A proline set in a β-strand is the landmark of this site on a bacterial toxin, with neighboring strands, loops and a helix completing the surface. The binder is a 119-residue nanobody. All structures and outcomes here come from computation, so they are plausible predictions that no measurement has checked.

Target sequence: MIFEYDPDKNNTNKVKHGIDFEEAKLLWCDPMRLEIPAKNTDEPRFLVIGLIDEKHWSAVVTYRNKNIRIISVRRARKEEVGLYESI

Starting nanobody: QLQLVESGGGLVQPGGSLRLSCEASGFSLSGLSPGWYRQAPGKQRELVAFIDFRGRTGYADSVKGRFTISRDNAKNTVYLQMNSLRPEDTAIYYCAAYYFESGRLVVYWGKGTPVTVSS

Predicted starting complex, target first:
Amino acid sequence: MIFEYDPDKNNTNKVKHGIDFEEAKLLWCDPMRLEIPAKNTDEPRFLVIGLIDEKHWSAVVTYRNKNIRIISVRRARKEEVGLYESI
Amino acid sequence: QLQLVESGGGLVQPGGSLRLSCEASGFSLSGLSPGWYRQAPGKQRELVAFIDFRGRTGYADSVKGRFTISRDNAKNTVYLQMNSLRPEDTAIYYCAAYYFESGRLVVYWGKGTPVTVSS
Repeated sequence: MIFEYDPDKNNTNKVKHGIDFEEAKLLWCDPMRLEIPAKNTDEPRFLVIGLIDEKHWSAVVTYRNKNIRIISVRRARKEEVGLYESI
Repeated sequence: QLQLVESGGGLVQPGGSLRLSCEASGFSLSGLSPGWYRQAPGKQRELVAFIDFRGRTGYADSVKGRFTISRDNAKNTVYLQMNSLRPEDTAIYYCAAYYFESGRLVVYWGKGTPVTVSS
């Protein structure tokens, strides 16, 4: 897997949400992670819900060819945790 | 208008098989992660099977090895092949599709198709 992201957004995300995009790569180590597509018509985005160190996180990403572009990452919302745990 | 329509339910003997279908209209299932849920009388709705946009599948322990989820993106349809049915599989089966919009998880539910496993 090859990841990419905006370095300025990486720094802002760390300050705002307590995780940067390097740490967020660990979501793809969760074999039970969920990938929920966004409803859109242009560039497809996905919400990726999974565990990092026993905490639930949600990342917004796009898939570009073979790359994963991380747009943002935050703690998972209650309904997102509920969906993840229903698997 | 966005709809999920299940079909293929009915009455079947123990050990029998059924194939459920769920057709989407008003949106495309390609790139979504549809799933099947079921609700028995007096029970909570539970996940039965899912298939993600990459084709990865998952199953509840109670149905592993007996049920198979698949989809046909050309027909905008997801299927649940149910083999070796047991009375405990009796429930209303619901199709669901999840998507992310405006920072929120959104779920569409079908109306359900009843399945009764009885001799």

Numbering runs sequentially along each chain, not by an antibody scheme. Each mutant is made from, and compared with, the best design so far, called the parent.

## F53Y

Problem: Does F53Y, in CDR2, compromise recognition of the target?

Solution: No, predicted recognition is unaffected, and the parent stays. Binder F53 rests against target E35 and F46, while tyrosine keeps F46 and trades E35 for P37. The added hydroxyl appears to bring no net benefit.

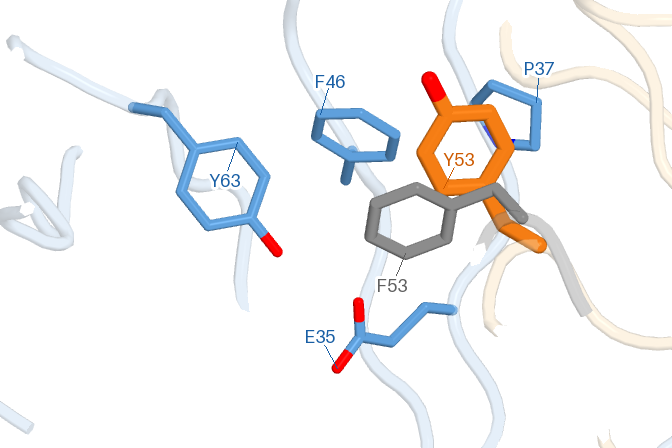
F53Y, with the old side chain in gray, the new one in orange, and target E35, P37, F46 and Y63 in blue. Here and below, any dashes link polar atoms that lie close in one sampled model; only those that persist from model to model count as bonds in the text.

## F53I

Problem: Would F53I be a gain or a loss for binding?

Solution: Neither one, as modelled, so F53 is kept. Isoleucine still meets target E35 but loses the contact with F46. Both substitutions are tolerated, suggesting that an aromatic ring is optional here.

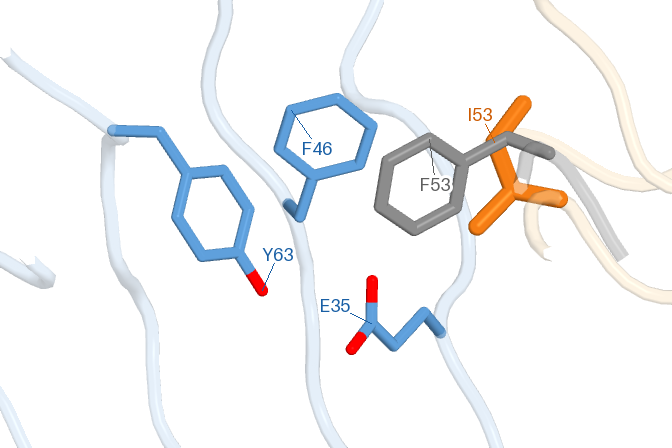
F53I beside target E35, F46 and Y63.

## G58R

Problem: Does G58R, in CDR2, sacrifice binding strength?

Solution: No, predicted strength improves, and this mutant becomes the parent. Glycine has no lasting contact with the target. Arginine lies against target M32, L34 and I87 and hydrogen-bonds to the M32 backbone. Its long side chain probably helps by covering a hydrophobic patch that glycine cannot reach.

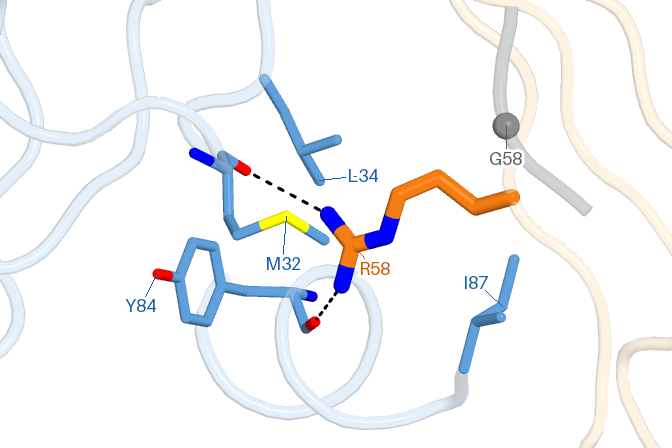
G58R with target M32, L34, Y84 and I87.

## F100R

Problem: Is F100R, in CDR3, likely to make the binder stickier?

Solution: No, it is predicted to be far less sticky, and F100 stays. The phenylalanine nestles against target A38, L47 and V60 while its backbone hydrogen-bonds to those of P37 and K39. The arginine mutant cannot be placed reliably, so its contacts are unknown. Burying a charge among these nonpolar residues is presumably costly.

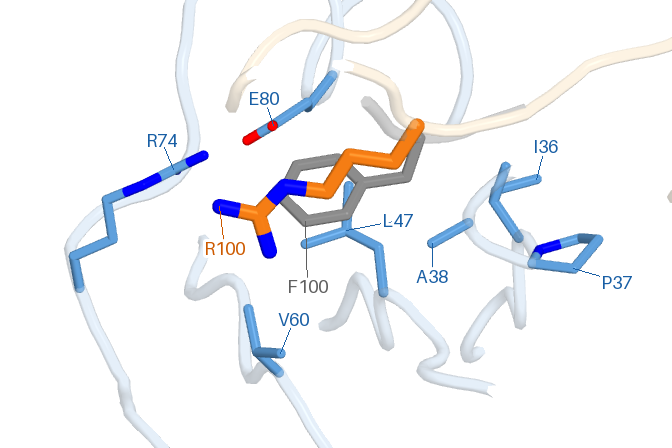
F100R amid target residues including P37, A38, L47 and V60.

## L105K

Problem: Compare the CDR3 mutant L105K with the parent: which binds more tightly?

Solution: The parent is predicted to, and it is retained. Binder L105 fits against target I36 and the helix residues E79, E80 and L83. Lysine gives up that packing and makes only a backbone hydrogen bond to E79, while binder F100 loses touch with target A38 and V60. Despite the nearby glutamates, this spot seems to favor nonpolar packing over a complementary charge.

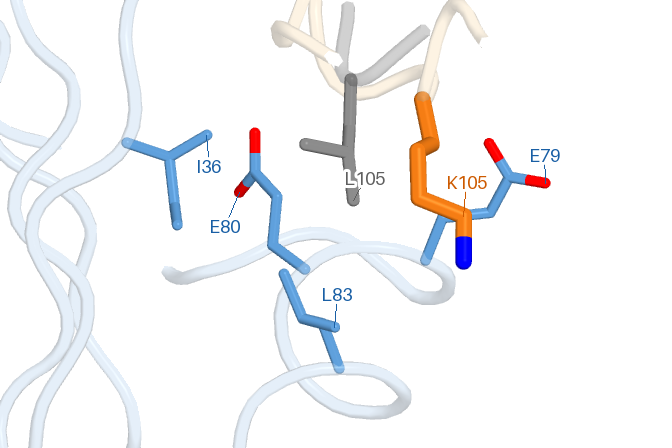
L105K with target I36, E79, E80 and L83.

## L105T

Problem: Does L105T compromise recognition of the target?

Solution: Yes, predicted recognition is severely compromised, so L105 remains. In place of leucine's packing between strand and helix, threonine only grazes target L47, E79 and E80. It is probably too short and too polar to fill the space.

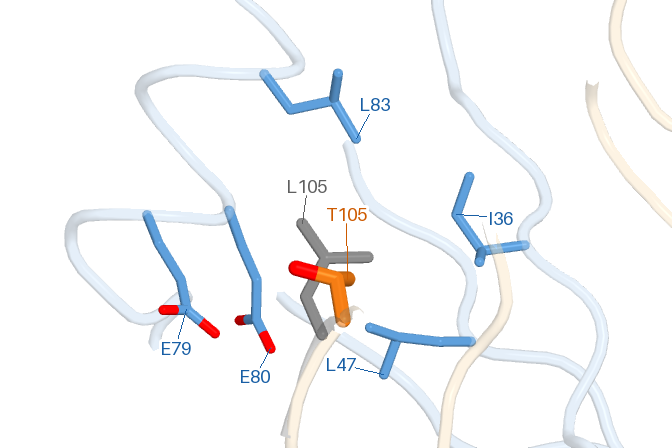
L105T among target I36, L47, E79, E80 and L83.

## G31I

Problem: Would G31I, in CDR1, be a gain or a loss for binding?

Solution: Neither is expected, and the parent stays. Glycine and isoleucine both merely brush target P37, suggesting a peripheral position. Elsewhere, target K39 gains a salt bridge with binder E101 and loses a hydrogen bond with binder Y108.

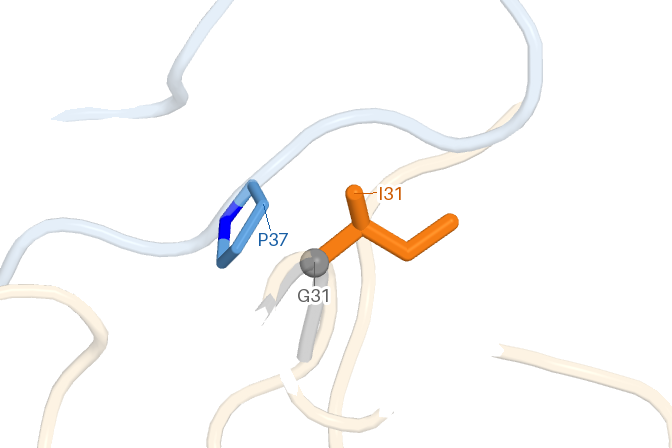
G31I next to target P37.

## L105Y

Problem: Does L105Y sacrifice binding strength?

Solution: Yes, much of the predicted strength is sacrificed, and leucine is kept. No trustworthy bound arrangement emerges for the mutant. The space leucine occupies between target I36 and the helix may be too tight for a rigid ring with a hydroxyl. Charged, smaller and larger replacements all fare worse, implying that both shape and hydrophobicity matter.

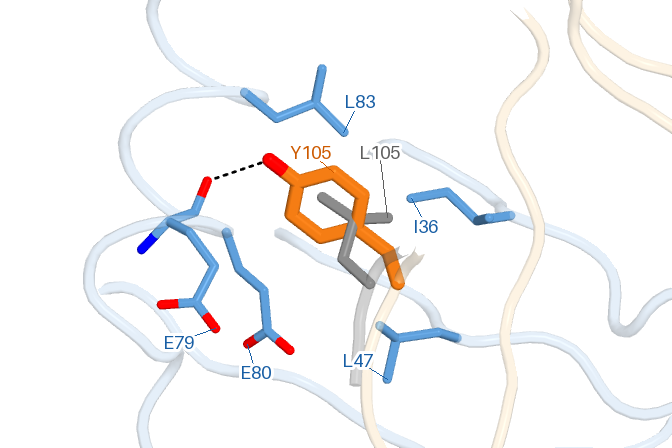
L105Y with target I36, L47, E79, E80 and L83.

## Y99I

Problem: Is Y99I, in CDR3, likely to make the binder stickier?

Solution: Yes, it is predicted to be far stickier, and Y99I joins G58R in the parent. Tyrosine leans on target K39, whereas isoleucine reaches A38 as well. Binder F53 also gains a backbone-to-backbone hydrogen bond with target E35 and contact with P37, though binder Y108 loses its hydrogen bond to target K39. The compact, β-branched side chain may let the nanobody settle more closely along the target strand.

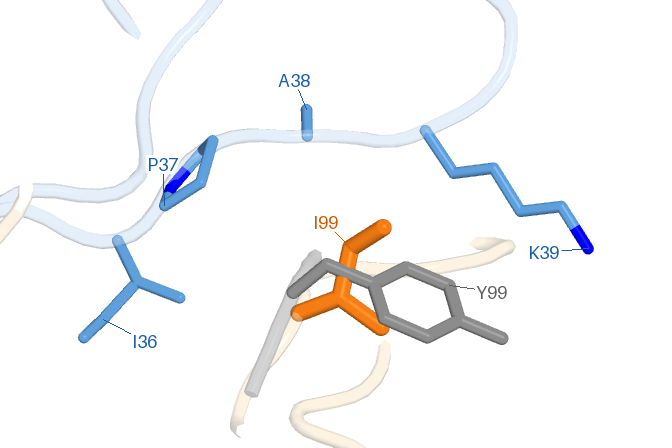
Y99I alongside target I36, P37, A38 and K39.

## R54A

Problem: Compare the CDR2 mutant R54A with the parent: which binds more tightly?

Solution: The R54A mutant is predicted to, and it becomes the parent. Arginine touches target E35 and Y63 and forms a salt bridge with E35, which alanine hardly reaches. Binder R56 also loses its salt bridge to that glutamate. These lost contacts do not explain the gain; perhaps ordering and desolvating the arginine costs more than it returns.

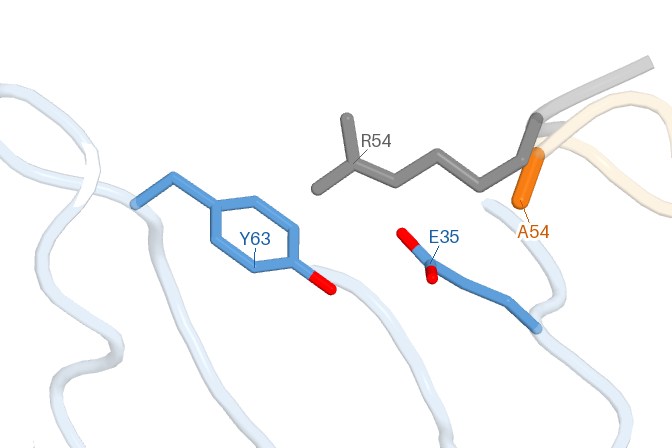
R54A near target E35 and Y63.

## R104G

Problem: Does R104G, in CDR3, compromise recognition of the target?

Solution: Yes, modelled recognition suffers, so R104 stays. Arginine forms a salt bridge with target E79 and lies against target R77 despite their like charges. Glycine scarcely meets either. Lost contact could contribute, as could the extra flexibility glycine introduces beside binder L105.

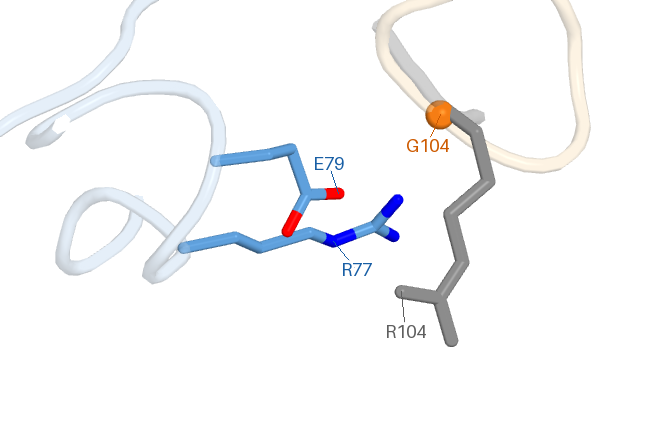
R104G with target R77 and E79.

## F100W

Problem: Would F100W be a gain or a loss for binding?

Solution: A predicted loss, and F100 is retained. Tryptophan preserves the backbone hydrogen bonds to target P37 and K39 and the packing against A38, L47 and V60, so the contacts leave the result unexplained. The larger ring may fit less comfortably.

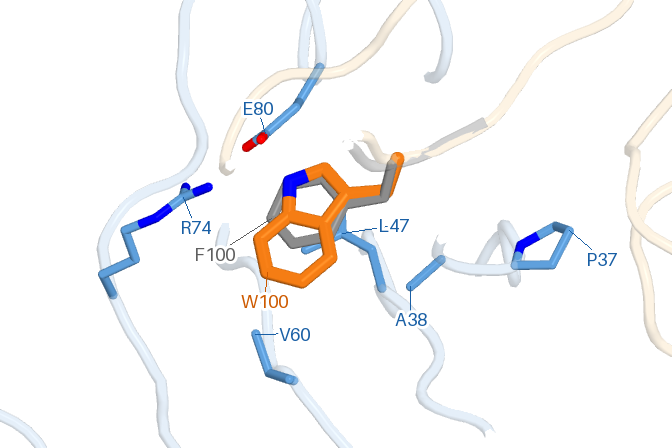
F100W amid target residues including P37, A38, L47 and V60.

## R58Y

Problem: Does R58Y sacrifice binding strength?

Solution: No, computed strength is preserved, and the parent keeps R58. Tyrosine covers the same target residues, M32, L34 and I87, and hydrogen-bonds to the backbone of R33 instead of M32. What seems to count is covering the patch and reaching the backbone, with or without a positive charge.

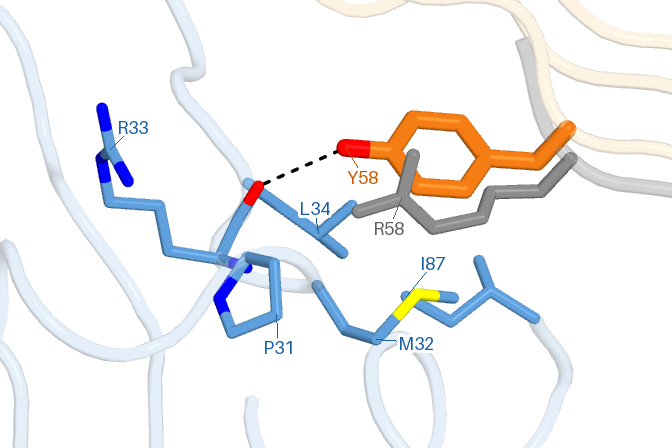
R58Y beside target P31, M32, R33, L34 and I87.

## V107A

Problem: Is V107A, in CDR3, likely to make the binder stickier?

Solution: No, it is expected to be less sticky, and V107 remains. Neither side chain makes a persistent target contact, and binder R56 even regains its salt bridge with target E35. The contacts therefore offer no explanation, although valine may support the shape of CDR3.

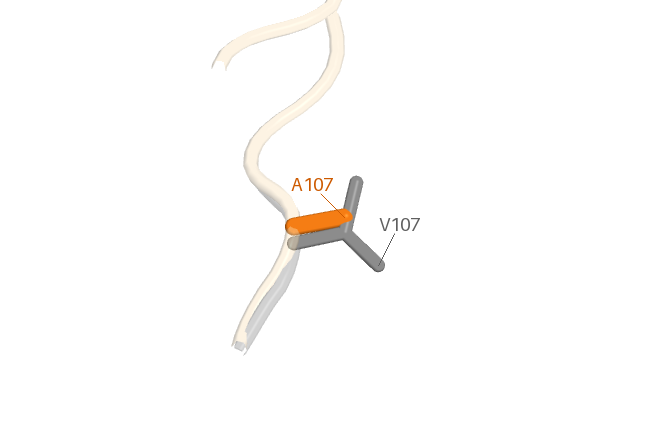
V107A, with no target residue near enough to be drawn.

## F50V

Problem: Compare the CDR2 mutant F50V with the parent: which binds more tightly?

Solution: The parent does, by a wide predicted margin, and it is kept. In this parent, F50 spans target L34 and I36 on the strand and L83 on the helix. Valine contacts only target I87, and binder D52 loses its packing against target E35. Valine is hydrophobic too, but apparently lacks the reach to bridge these surfaces.

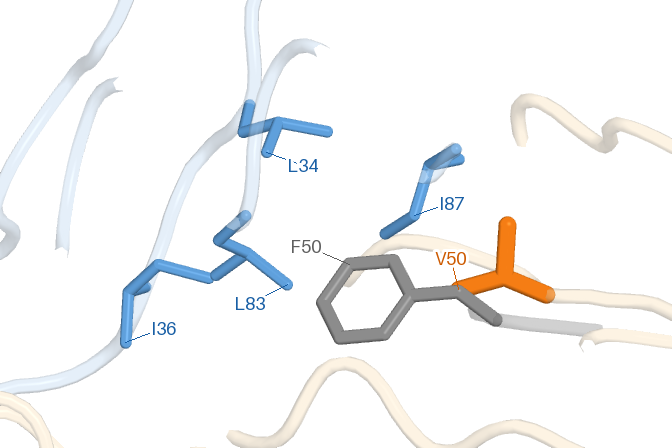
F50V with target L34, I36, L83 and I87.

## R104I

Problem: Does R104I compromise recognition of the target?

Solution: No, predicted recognition is about the same, and the parent stays. Isoleucine gives up the salt bridge to target E79 and only skims R77. That bridge thus looks dispensable, and the loss with glycine may owe more to loop flexibility or missing bulk.

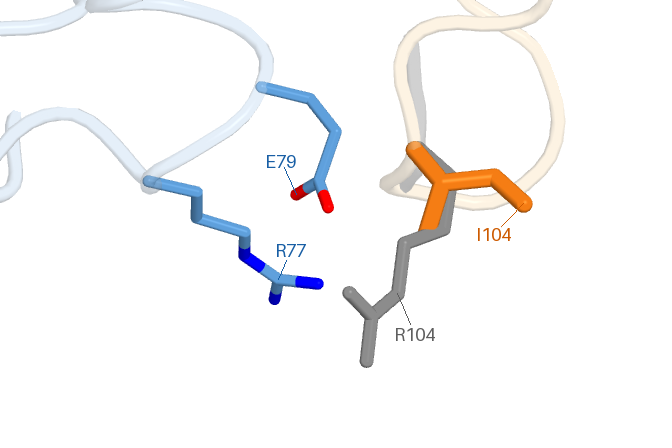
R104I near target R77 and E79.

## The resulting design

The best design overall is R54A/G58R/Y99I, which is predicted to bind far better than the start, with a confidently modelled interface.

Final sequence: QLQLVESGGGLVQPGGSLRLSCEASGFSLSGLSPGWYRQAPGKQRELVAFIDFAGRTRYADSVKGRFTISRDNAKNTVYLQMNSLRPEDTAIYYCAAYIFESGRLVVYWGKGTPVTVSS

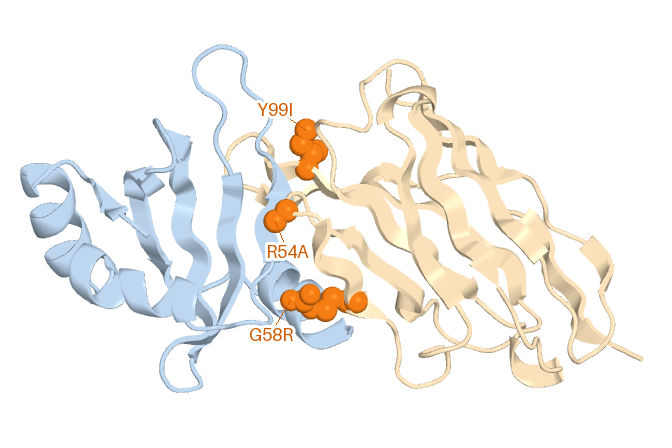
The whole complex, with the target in pale blue, the binder in pale orange and the R54A/G58R/Y99I side chains as orange spheres.

## What this target wants

The predictions favor a binder that pairs its backbone with the target stretch from E35 to K39, through binder residues 53 and 100, and covers the nonpolar surfaces alongside. Binder F50, F100 and L105 appear to carry the interface: F50 and L105 bridge strand and helix, while F100 sits against target A38, L47 and V60.

Around this core, they favor isoleucine over tyrosine at binder position 99, alanine over arginine at 54, and a long, hydrogen-bonding side chain such as arginine or tyrosine at 58. Binder positions 31 and 53 tolerate the alternatives tried, and 104 accepts arginine or isoleucine.

The predictions argue against placing charges or bulkier rings at binder positions 100 and 105, shrinking 50, 105 or 107, and putting glycine at 104. On this surface they favor well-fitted nonpolar packing over the pursuit of salt bridges.